# Single-residue changes in a nanobody modelled against a LamG domain-containing protein

## The site and the starting design

The site posed a mixed chemical problem. Exposed aromatic rings offered grip to large, flat side chains, while acidic and basic residues nearby called for matching charges. Between them ran glycine- and serine-rich stretches with little side chain to hold, where contact depended on close fit and backbone hydrogen bonds.

The target was a LamG domain-containing protein from Mesorhizobium, and the binder was a nanobody of 117 residues. Structures and outcomes alike were computed, not measured: a model scored predicted interfaces, and no binding was tested.

Target sequence: MLMVNQLAGFGARRPSAGGGGGSDPYFANVVLLLGFEGTNGATSTTDESPSAHSPITFGGNAQIDTSTAAVTSSTSCLVLDTSGDYVSIPDSIDWKLASSNSDQYTIEFWFNPHGNVGGGSWLFGHGDFGDWGWDIDHTQSSGATSALSFNYSSNGSSRTTHDFLNLTISLDTWHFVAISKNSSGKIRAWLDGTLLGSYTPADSSINNSTKALEIGRFIGVTNANSRLDEIRITKGVCRYDVDTSITVPTAAFPRS

Starting nanobody sequence: QVQLVESGGGLVQSGDSLRLSCTASGRTDEPIYMGWYRQAPGKRRELVADIFYTGYPEYADSVKGRFTISRDNTKDTVYLQMNSLKPEDTAVYYCNALYFEDLLKYWGKGTQVTVSS

Structure prediction before any mutation:
């Protein structure tokens, strides 16, 4: 709902990135919260958001990996290697992140690209040809810099693409990504707390695709090559409505 | 090594047509997509059109109805037919491809298109 972002002093507030022992004032708005805590090799996980999406399906050899975690209060992560790994979360209206330019959302996650090559991955996919929702990918030019892309469709049949080029995203290193949309339609992205850029499309609404939300798979492509941890999707709230750097979380997101 | 070579750019008048081509070498499989981005001076690089491995085309709103993307039978060459060109189409046009195995973006060196009024 339109709360803090509609008030005077909007630009003077430093949004919280979450994390560290306290509660989240926006927990009721969280529609996906995946911490991937578990035993090494496990093939299940729980959505800790109030929405409690289920079942969460691990495809290929996707599994819980206890060898690394994004933050000190997390002990494991999701690992997706290059051979068809993905996680699938049932379709839900929750993946329609905005119905209008005034609707707000925030997507936050940690990822750690790995493998013997440049470490590209479809991080998130909601949609398919002719039934587009939104997607996030990490790509790298051969022997060169990385890119992150956030793409979405308002009509389901064509996408608006937003590439953040010429990034340094080190392999085998945890990186924090935040993407937010405010009540004026302005979309921003951060990598490791640094603002990558912003844009304000004429139509920032997102089509209600009928596809599952998937991690590591999109448009029949399952070549994921990454670890992920602490995924939080917040609907109705723009947690970062600033044109500056943000604080990178140092702990797992609150669960209450 | 994947290499993308563009051709067909040039200087034309408003209302004219041009056809760009881009040929990929260094792989035997088809890409996830091939297509075109463009960049005008002082502007960010933006998608113009691409065609996915399924044959599904995608166009920026600014070129819909005027530009057509297609590919040859071997699927290593894409074409951009640009009709009803406008001065705002003036840019360097870059071929772009993404492949399944590594999700690496490959870029051509670009070809200049200049549309005079």

In the starting model, the binder's CDR2 gathered around target F129, with F52, Y53, T54 and Y56 all touching it, while E58 formed a salt bridge with target R159. CDR3 lay along target strand residues, with L98 against W122 and L104 against Q140. Framework Y37 hydrogen-bonded to target D163. Each step below was compared with the best design so far, called the baseline.

## Y to F at position 56

Y56, in CDR2, packed on target F129, G130 and W132, and its side chain hydrogen-bonded to the backbone of S157. The change removed only the hydroxyl group.

Predicted binding was essentially unchanged, and the baseline kept Y56. F56 held the same three packing contacts without the hydrogen bond, which suggests that the ring mattered more here than the hydroxyl.

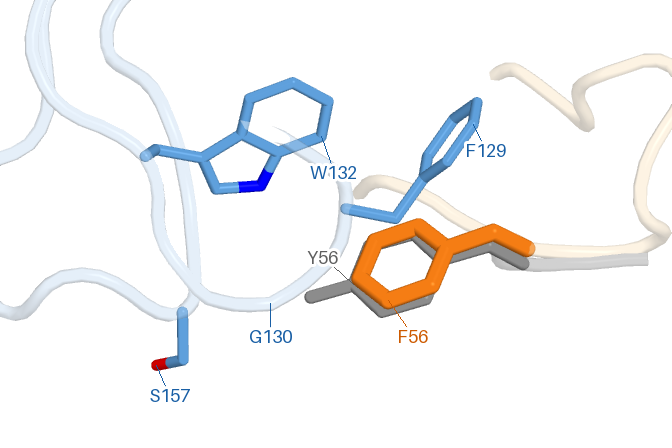
Y to F at position 56, with the old side chain in gray, the new one in orange and target residues F129, G130, W132 and S157 in blue. These views use one predicted model apiece and draw its polar contacts as dashes; only those that persist from model to model count as bonds in the text.

## Y to M at position 53

Y53, also in CDR2, packed on target F129 and hydrogen-bonded to the backbone of I219. Methionine offered a flexible, nonpolar side chain instead.

By the score, the variant was far inferior, and Y53 stayed. The model no longer settled on a reliable placement for the binder, so no new contacts could be read. Loss of the aromatic ring, the hydroxyl or both may have been responsible.

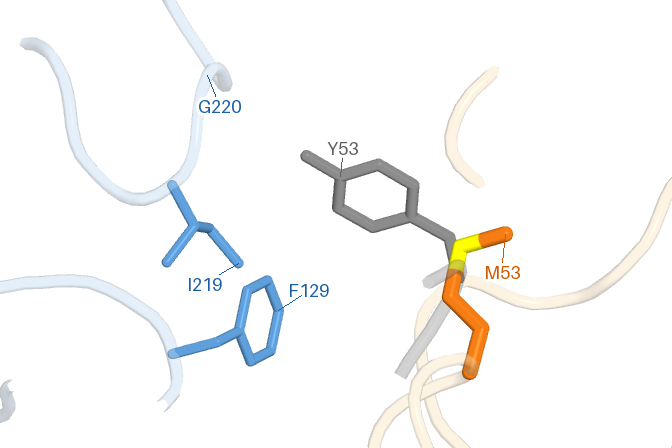
Y to M at position 53, shown with target residues F129, I219 and G220.

## E to R at position 101

E101, in CDR3, had no steady contact with the target in the baseline. The change replaced a negative charge with a positive one.

Predicted binding was strongly reduced, and E101 was retained. The binder's position became uncertain in the model. With no steady contact to lose, the interface itself did not explain the result.

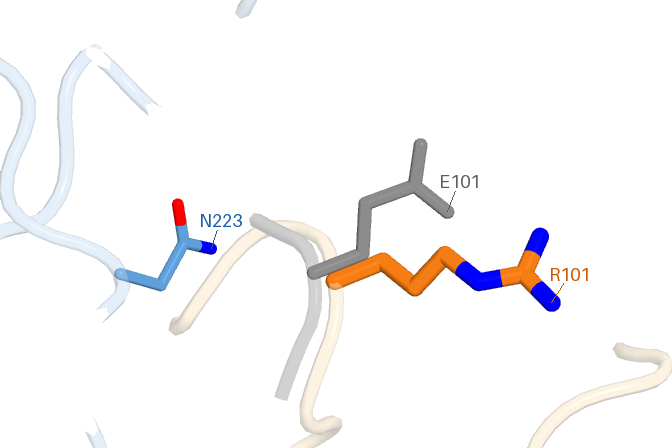
E to R at position 101, with the variant laid onto the earlier design's pose and target residue N223 drawn.

## L to R at position 98

L98, in CDR3, packed on target W122. Arginine brought a longer side chain and a positive charge to a spot near target D137.

Predicted binding was improved, and R98 was carried forward into the baseline. R98 still packed on W122 while adding a hydrogen bond to S121 and a salt bridge with D137. Elsewhere, Y37 lost its contacts with D163. The likeliest reason for the gain was the pairing of opposite charges with D137.

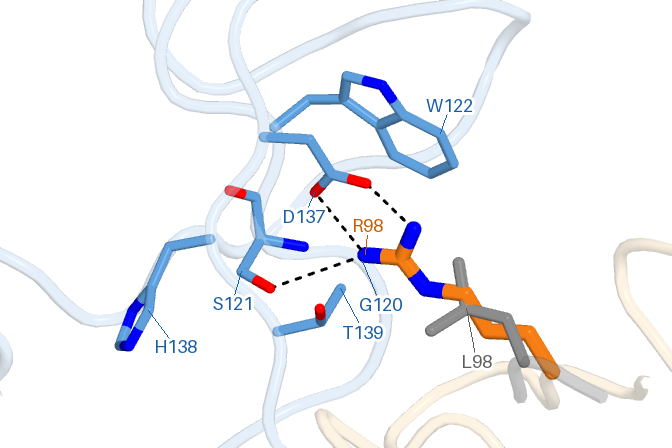
L to R at position 98, shown with target residues G120, S121, W122, D137, H138 and T139.

## L to G at position 103

In the new baseline, L103 of CDR3 packed on target V117, H138, T139 and Q140, and its backbone hydrogen-bonded with the backbones of G118 and Q140. Glycine took away the whole side chain.

The variant was inferior by the score, so L103 remained. G103 kept only a backbone hydrogen bond to T139, although binder R44 and L47 picked up packing on Y199 and T161. Loss of the hydrophobic side chain probably cost more than those contacts returned.

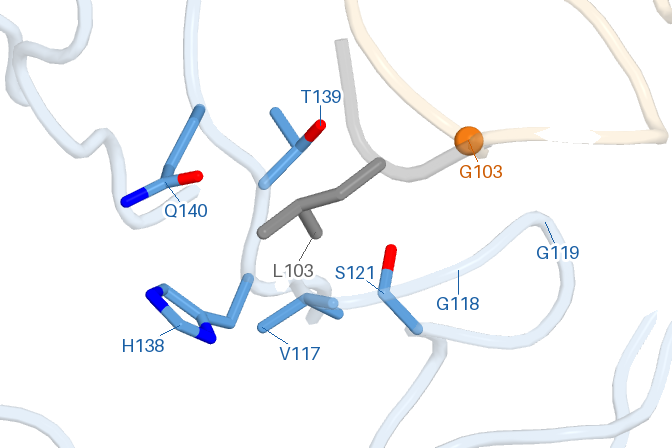
L to G at position 103, shown with target residues V117, G118, G119, S121, H138, T139 and Q140.

## E to N at position 101

Position 101 was revisited in the R98 baseline, where E101 hydrogen-bonded to target S83. Asparagine kept a polar side chain but dropped the charge.

The score showed no meaningful difference, and the baseline kept E101. N101 packed on target G118 instead of bonding to S83. The negative charge therefore seemed dispensable here, at least in this background.

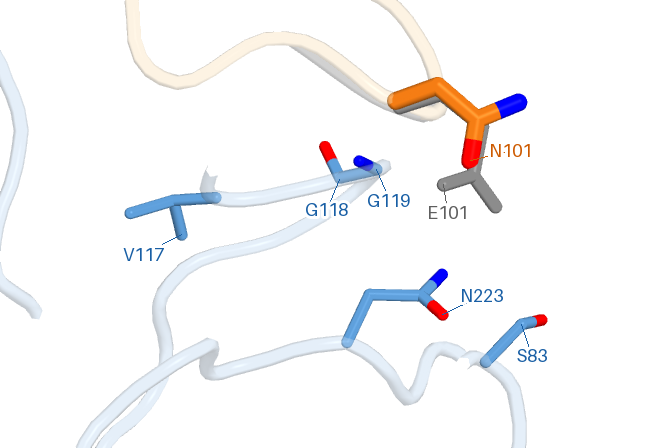
E to N at position 101, shown with target residues S83, V117, G118, G119 and N223.

## R to M at position 98

R98 packed on target W122, hydrogen-bonded to S121 and formed the salt bridge with D137. Methionine was also long, but uncharged.

Predicted binding was reduced, and R98 stayed in place. M98 still packed on W122 but lost both polar contacts. This happened even though Y37 regained its hydrogen bond to D163, and R45 and L47 regained packing on L165 and T161. The result fitted the idea that a positive charge was useful beside D137.

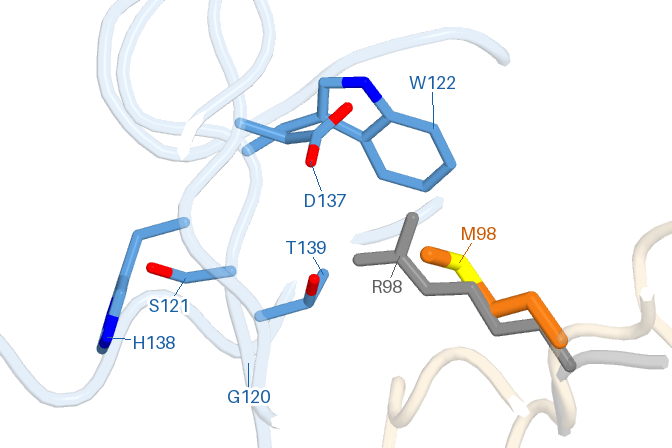
R to M at position 98, shown with target residues G120, S121, W122, D137, H138 and T139.

## Y to K at position 99

Y99, next to R98 in CDR3, made no steady contact with the target. Lysine replaced its aromatic ring with a flexible, positively charged chain.

The variant was far inferior by the score, and Y99 was kept. The model gave no dependable binding arrangement. Since Y99 had not been touching the target steadily, the contacts offered no explanation.

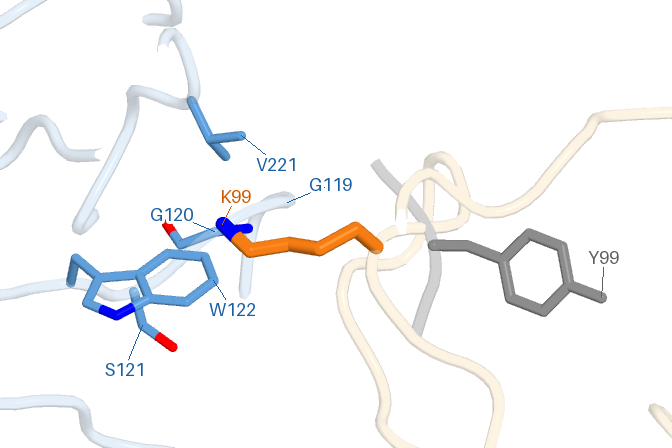
Y to K at position 99, with the variant laid onto the earlier design's pose and target residues G119, G120, S121, W122 and V221 drawn.

## Y to T at position 56

Y56 now packed on target F129 and G130 and hydrogen-bonded to the backbone of G130. Threonine kept a hydroxyl group but gave up the ring, the reverse of the earlier change to phenylalanine.

Predicted binding fell sharply, and Y56 was retained. T56 made only slight contact with F129, the whole binder shifted, and L103 lost its packing on H138 and T139. Together with the phenylalanine result, this suggests that a large aromatic side chain was what position 56 needed.

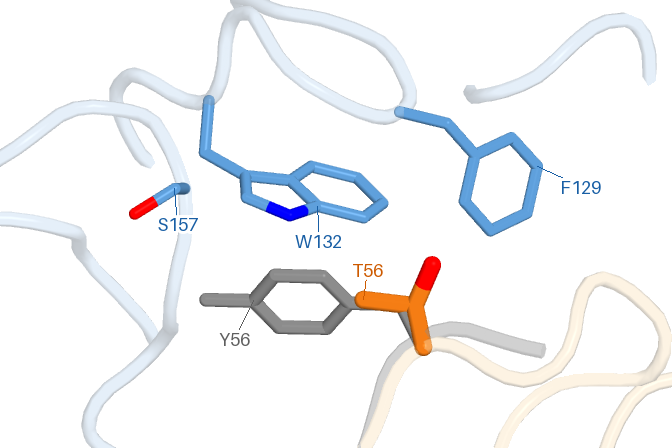
Y to T at position 56, with the old binder laid onto the new pose and target residues F129, W132 and S157 drawn.

## L to I at position 104

L104, in CDR3, packed on target Q140 and S141. Isoleucine was equally hydrophobic and had the same number of atoms, but it branched closer to the backbone.

The variant was superior by the score, and I104 joined R98 in the baseline. I104 packed on G118, G119, S141 and S142, while neighboring L103 gained packing on S121, V221 and N223. Hydrogen bonds from D61 to S158 and from E101 to S83 disappeared. The broader packing may account for the improvement, though the evidence was indirect.

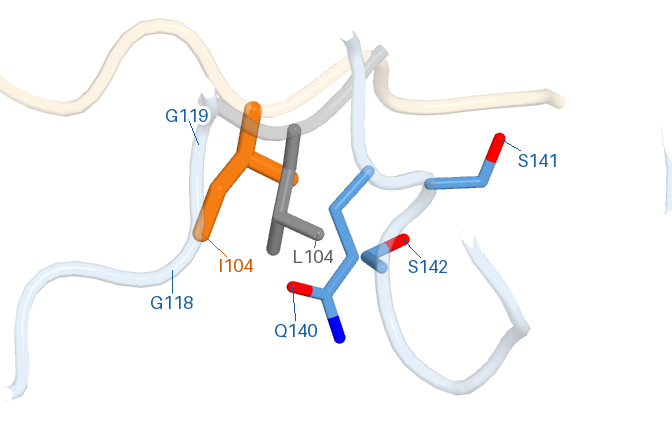
L to I at position 104, shown with target residues G118, G119, Q140, S141 and S142.

## T to V at position 54

T54, in CDR2, packed on target F129. Valine was close in size but had a methyl group in place of the hydroxyl.

Predicted binding was reduced, and T54 was kept. V54 still packed on F129, so its own contact did not explain the drop. Nearby, the hydrogen bonds from Y53 to the backbone of I219 and from Y56 to the backbone of G130 were both lost, which may have contributed.

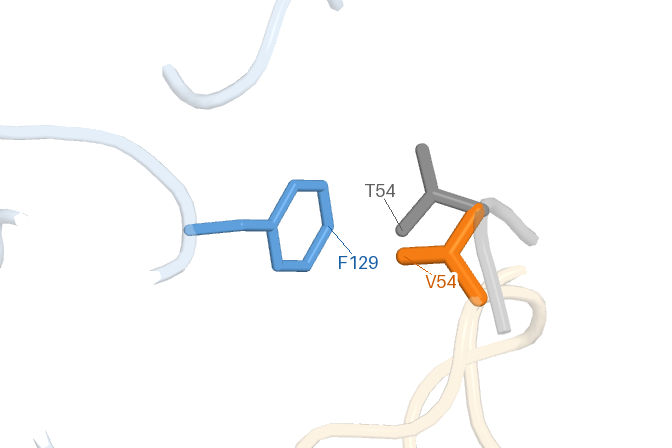
T to V at position 54, shown with target residue F129.

## E to N at position 58

E58, in CDR2, packed on target R159 and formed a salt bridge with it. Asparagine was shorter and neutral, so it could not keep that charge pair.

Predicted binding was improved, and N58 was carried forward alongside R98 and I104. N58 packed on S158 and R159 and hydrogen-bonded to the backbone of R159. Y33 gained packing on W122, and R44 gained a hydrogen bond to the backbone of S198, while Y53 lost its bond to I219. A small polar side chain able to bond with the backbone apparently served as well as a charge, or better.

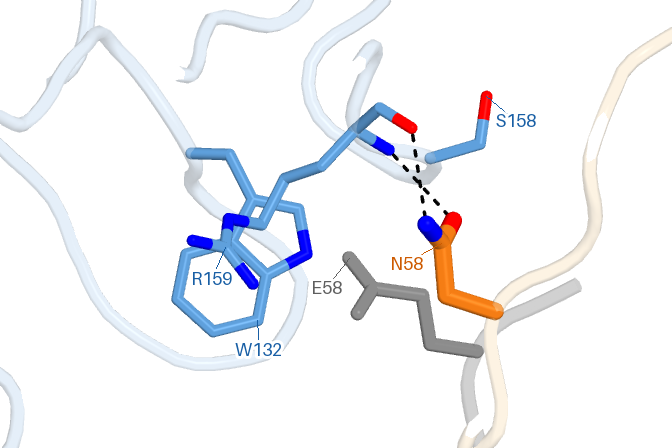
E to N at position 58, shown with target residues W132, S158 and R159.

## F to L at position 52

F52, in CDR2, packed on target F129 and I219. Leucine stayed hydrophobic but was smaller and lacked the ring.

By the score, the variant was far inferior, and F52 remained. No trustworthy placement emerged from the model. Greasiness alone evidently did not suffice, and the aromatic ring or its bulk was probably needed.

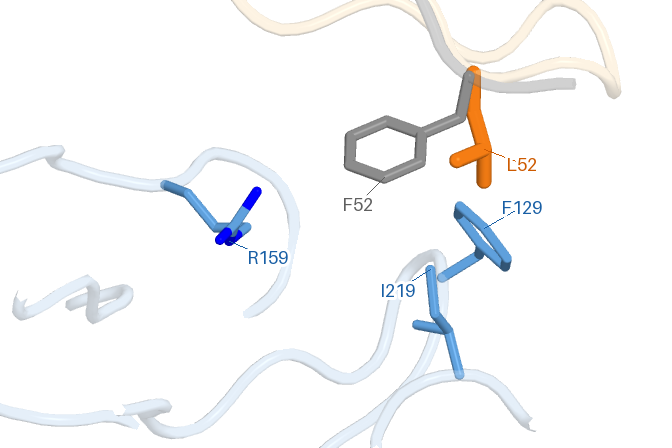
F to L at position 52, with the variant laid onto the earlier design's pose and target residues F129, R159 and I219 drawn.

## R to L at position 98

In the current baseline, R98 packed on target W122 and T139, kept its salt bridge with D137 and hydrogen-bonded to the backbone of H138. Leucine restored the original residue at this position, now alongside I104 and N58.

Predicted binding was reduced, and the baseline kept R98. L98 packed only on T139, and Y33 lost its contact with W122. As with methionine, an uncharged side chain could not pair with D137, the likeliest reason for the drop.

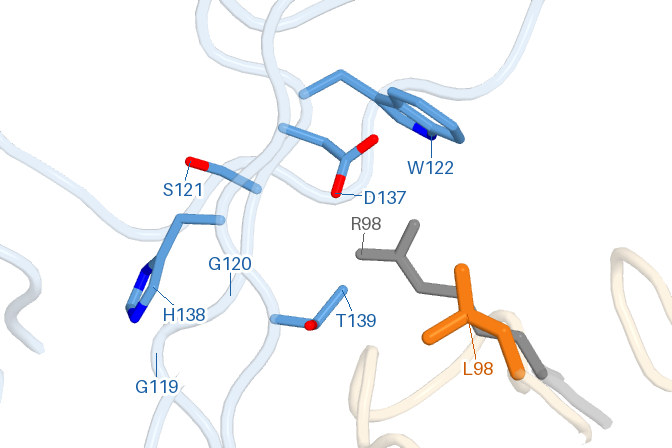
R to L at position 98, shown with target residues G119, G120, S121, W122, D137, H138 and T139.

## Y to F at position 106

Y106, at the end of CDR3, packed on target S142. Phenylalanine kept the ring and removed the hydroxyl.

The score was practically level, and Y106 stayed in the baseline. F106 packed on S142 just as before, so the hydroxyl appeared to add little.

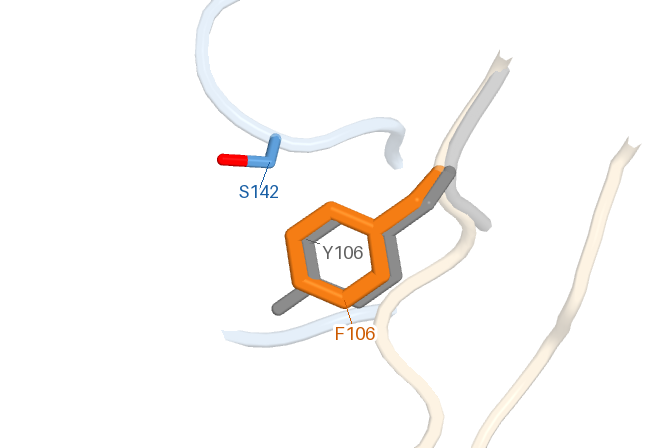
Y to F at position 106, shown with target residue S142.

## The best design

The overall best design carried three changes from the start: L to R at position 98, L to I at position 104 and E to N at position 58. Its predicted binding was far superior to that of the starting nanobody, and the model placed it with confidence.

Final nanobody sequence: QVQLVESGGGLVQSGDSLRLSCTASGRTDEPIYMGWYRQAPGKRRELVADIFYTGYPNYADSVKGRFTISRDNTKDTVYLQMNSLKPEDTAVYYCNARYFEDLIKYWGKGTQVTVSS

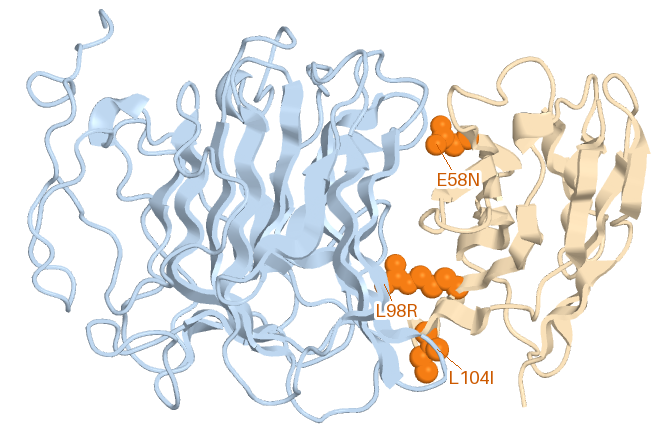
The whole final complex, with the target in pale blue, the binder in pale orange and the side chains that differ from the start as orange spheres.

## What this target wanted from a binder

The predictions favored an aromatic cluster in CDR2 around target F129. Position 56 needed a large ring, with or without its hydroxyl. Position 52 favored phenylalanine over leucine, and position 53 favored tyrosine over methionine. Threonine suited position 54 better than valine, for reasons the contacts left unclear.

At position 98, a positive charge facing D137 was the best-supported lesson: arginine outscored leucine in two backgrounds and methionine in one. Position 103 favored a hydrophobic side chain over none, and position 104 favored isoleucine over leucine. At position 58, a small polar residue that reached the backbone of R159 scored better than a charge aimed at its side chain.

The predictions advised against lysine at position 99 and arginine at position 101, even though neither original residue made steady contact when changed. Position 101 accepted glutamate or asparagine, and position 106 accepted tyrosine or phenylalanine. All of these preferences remain computed expectations until binding is measured.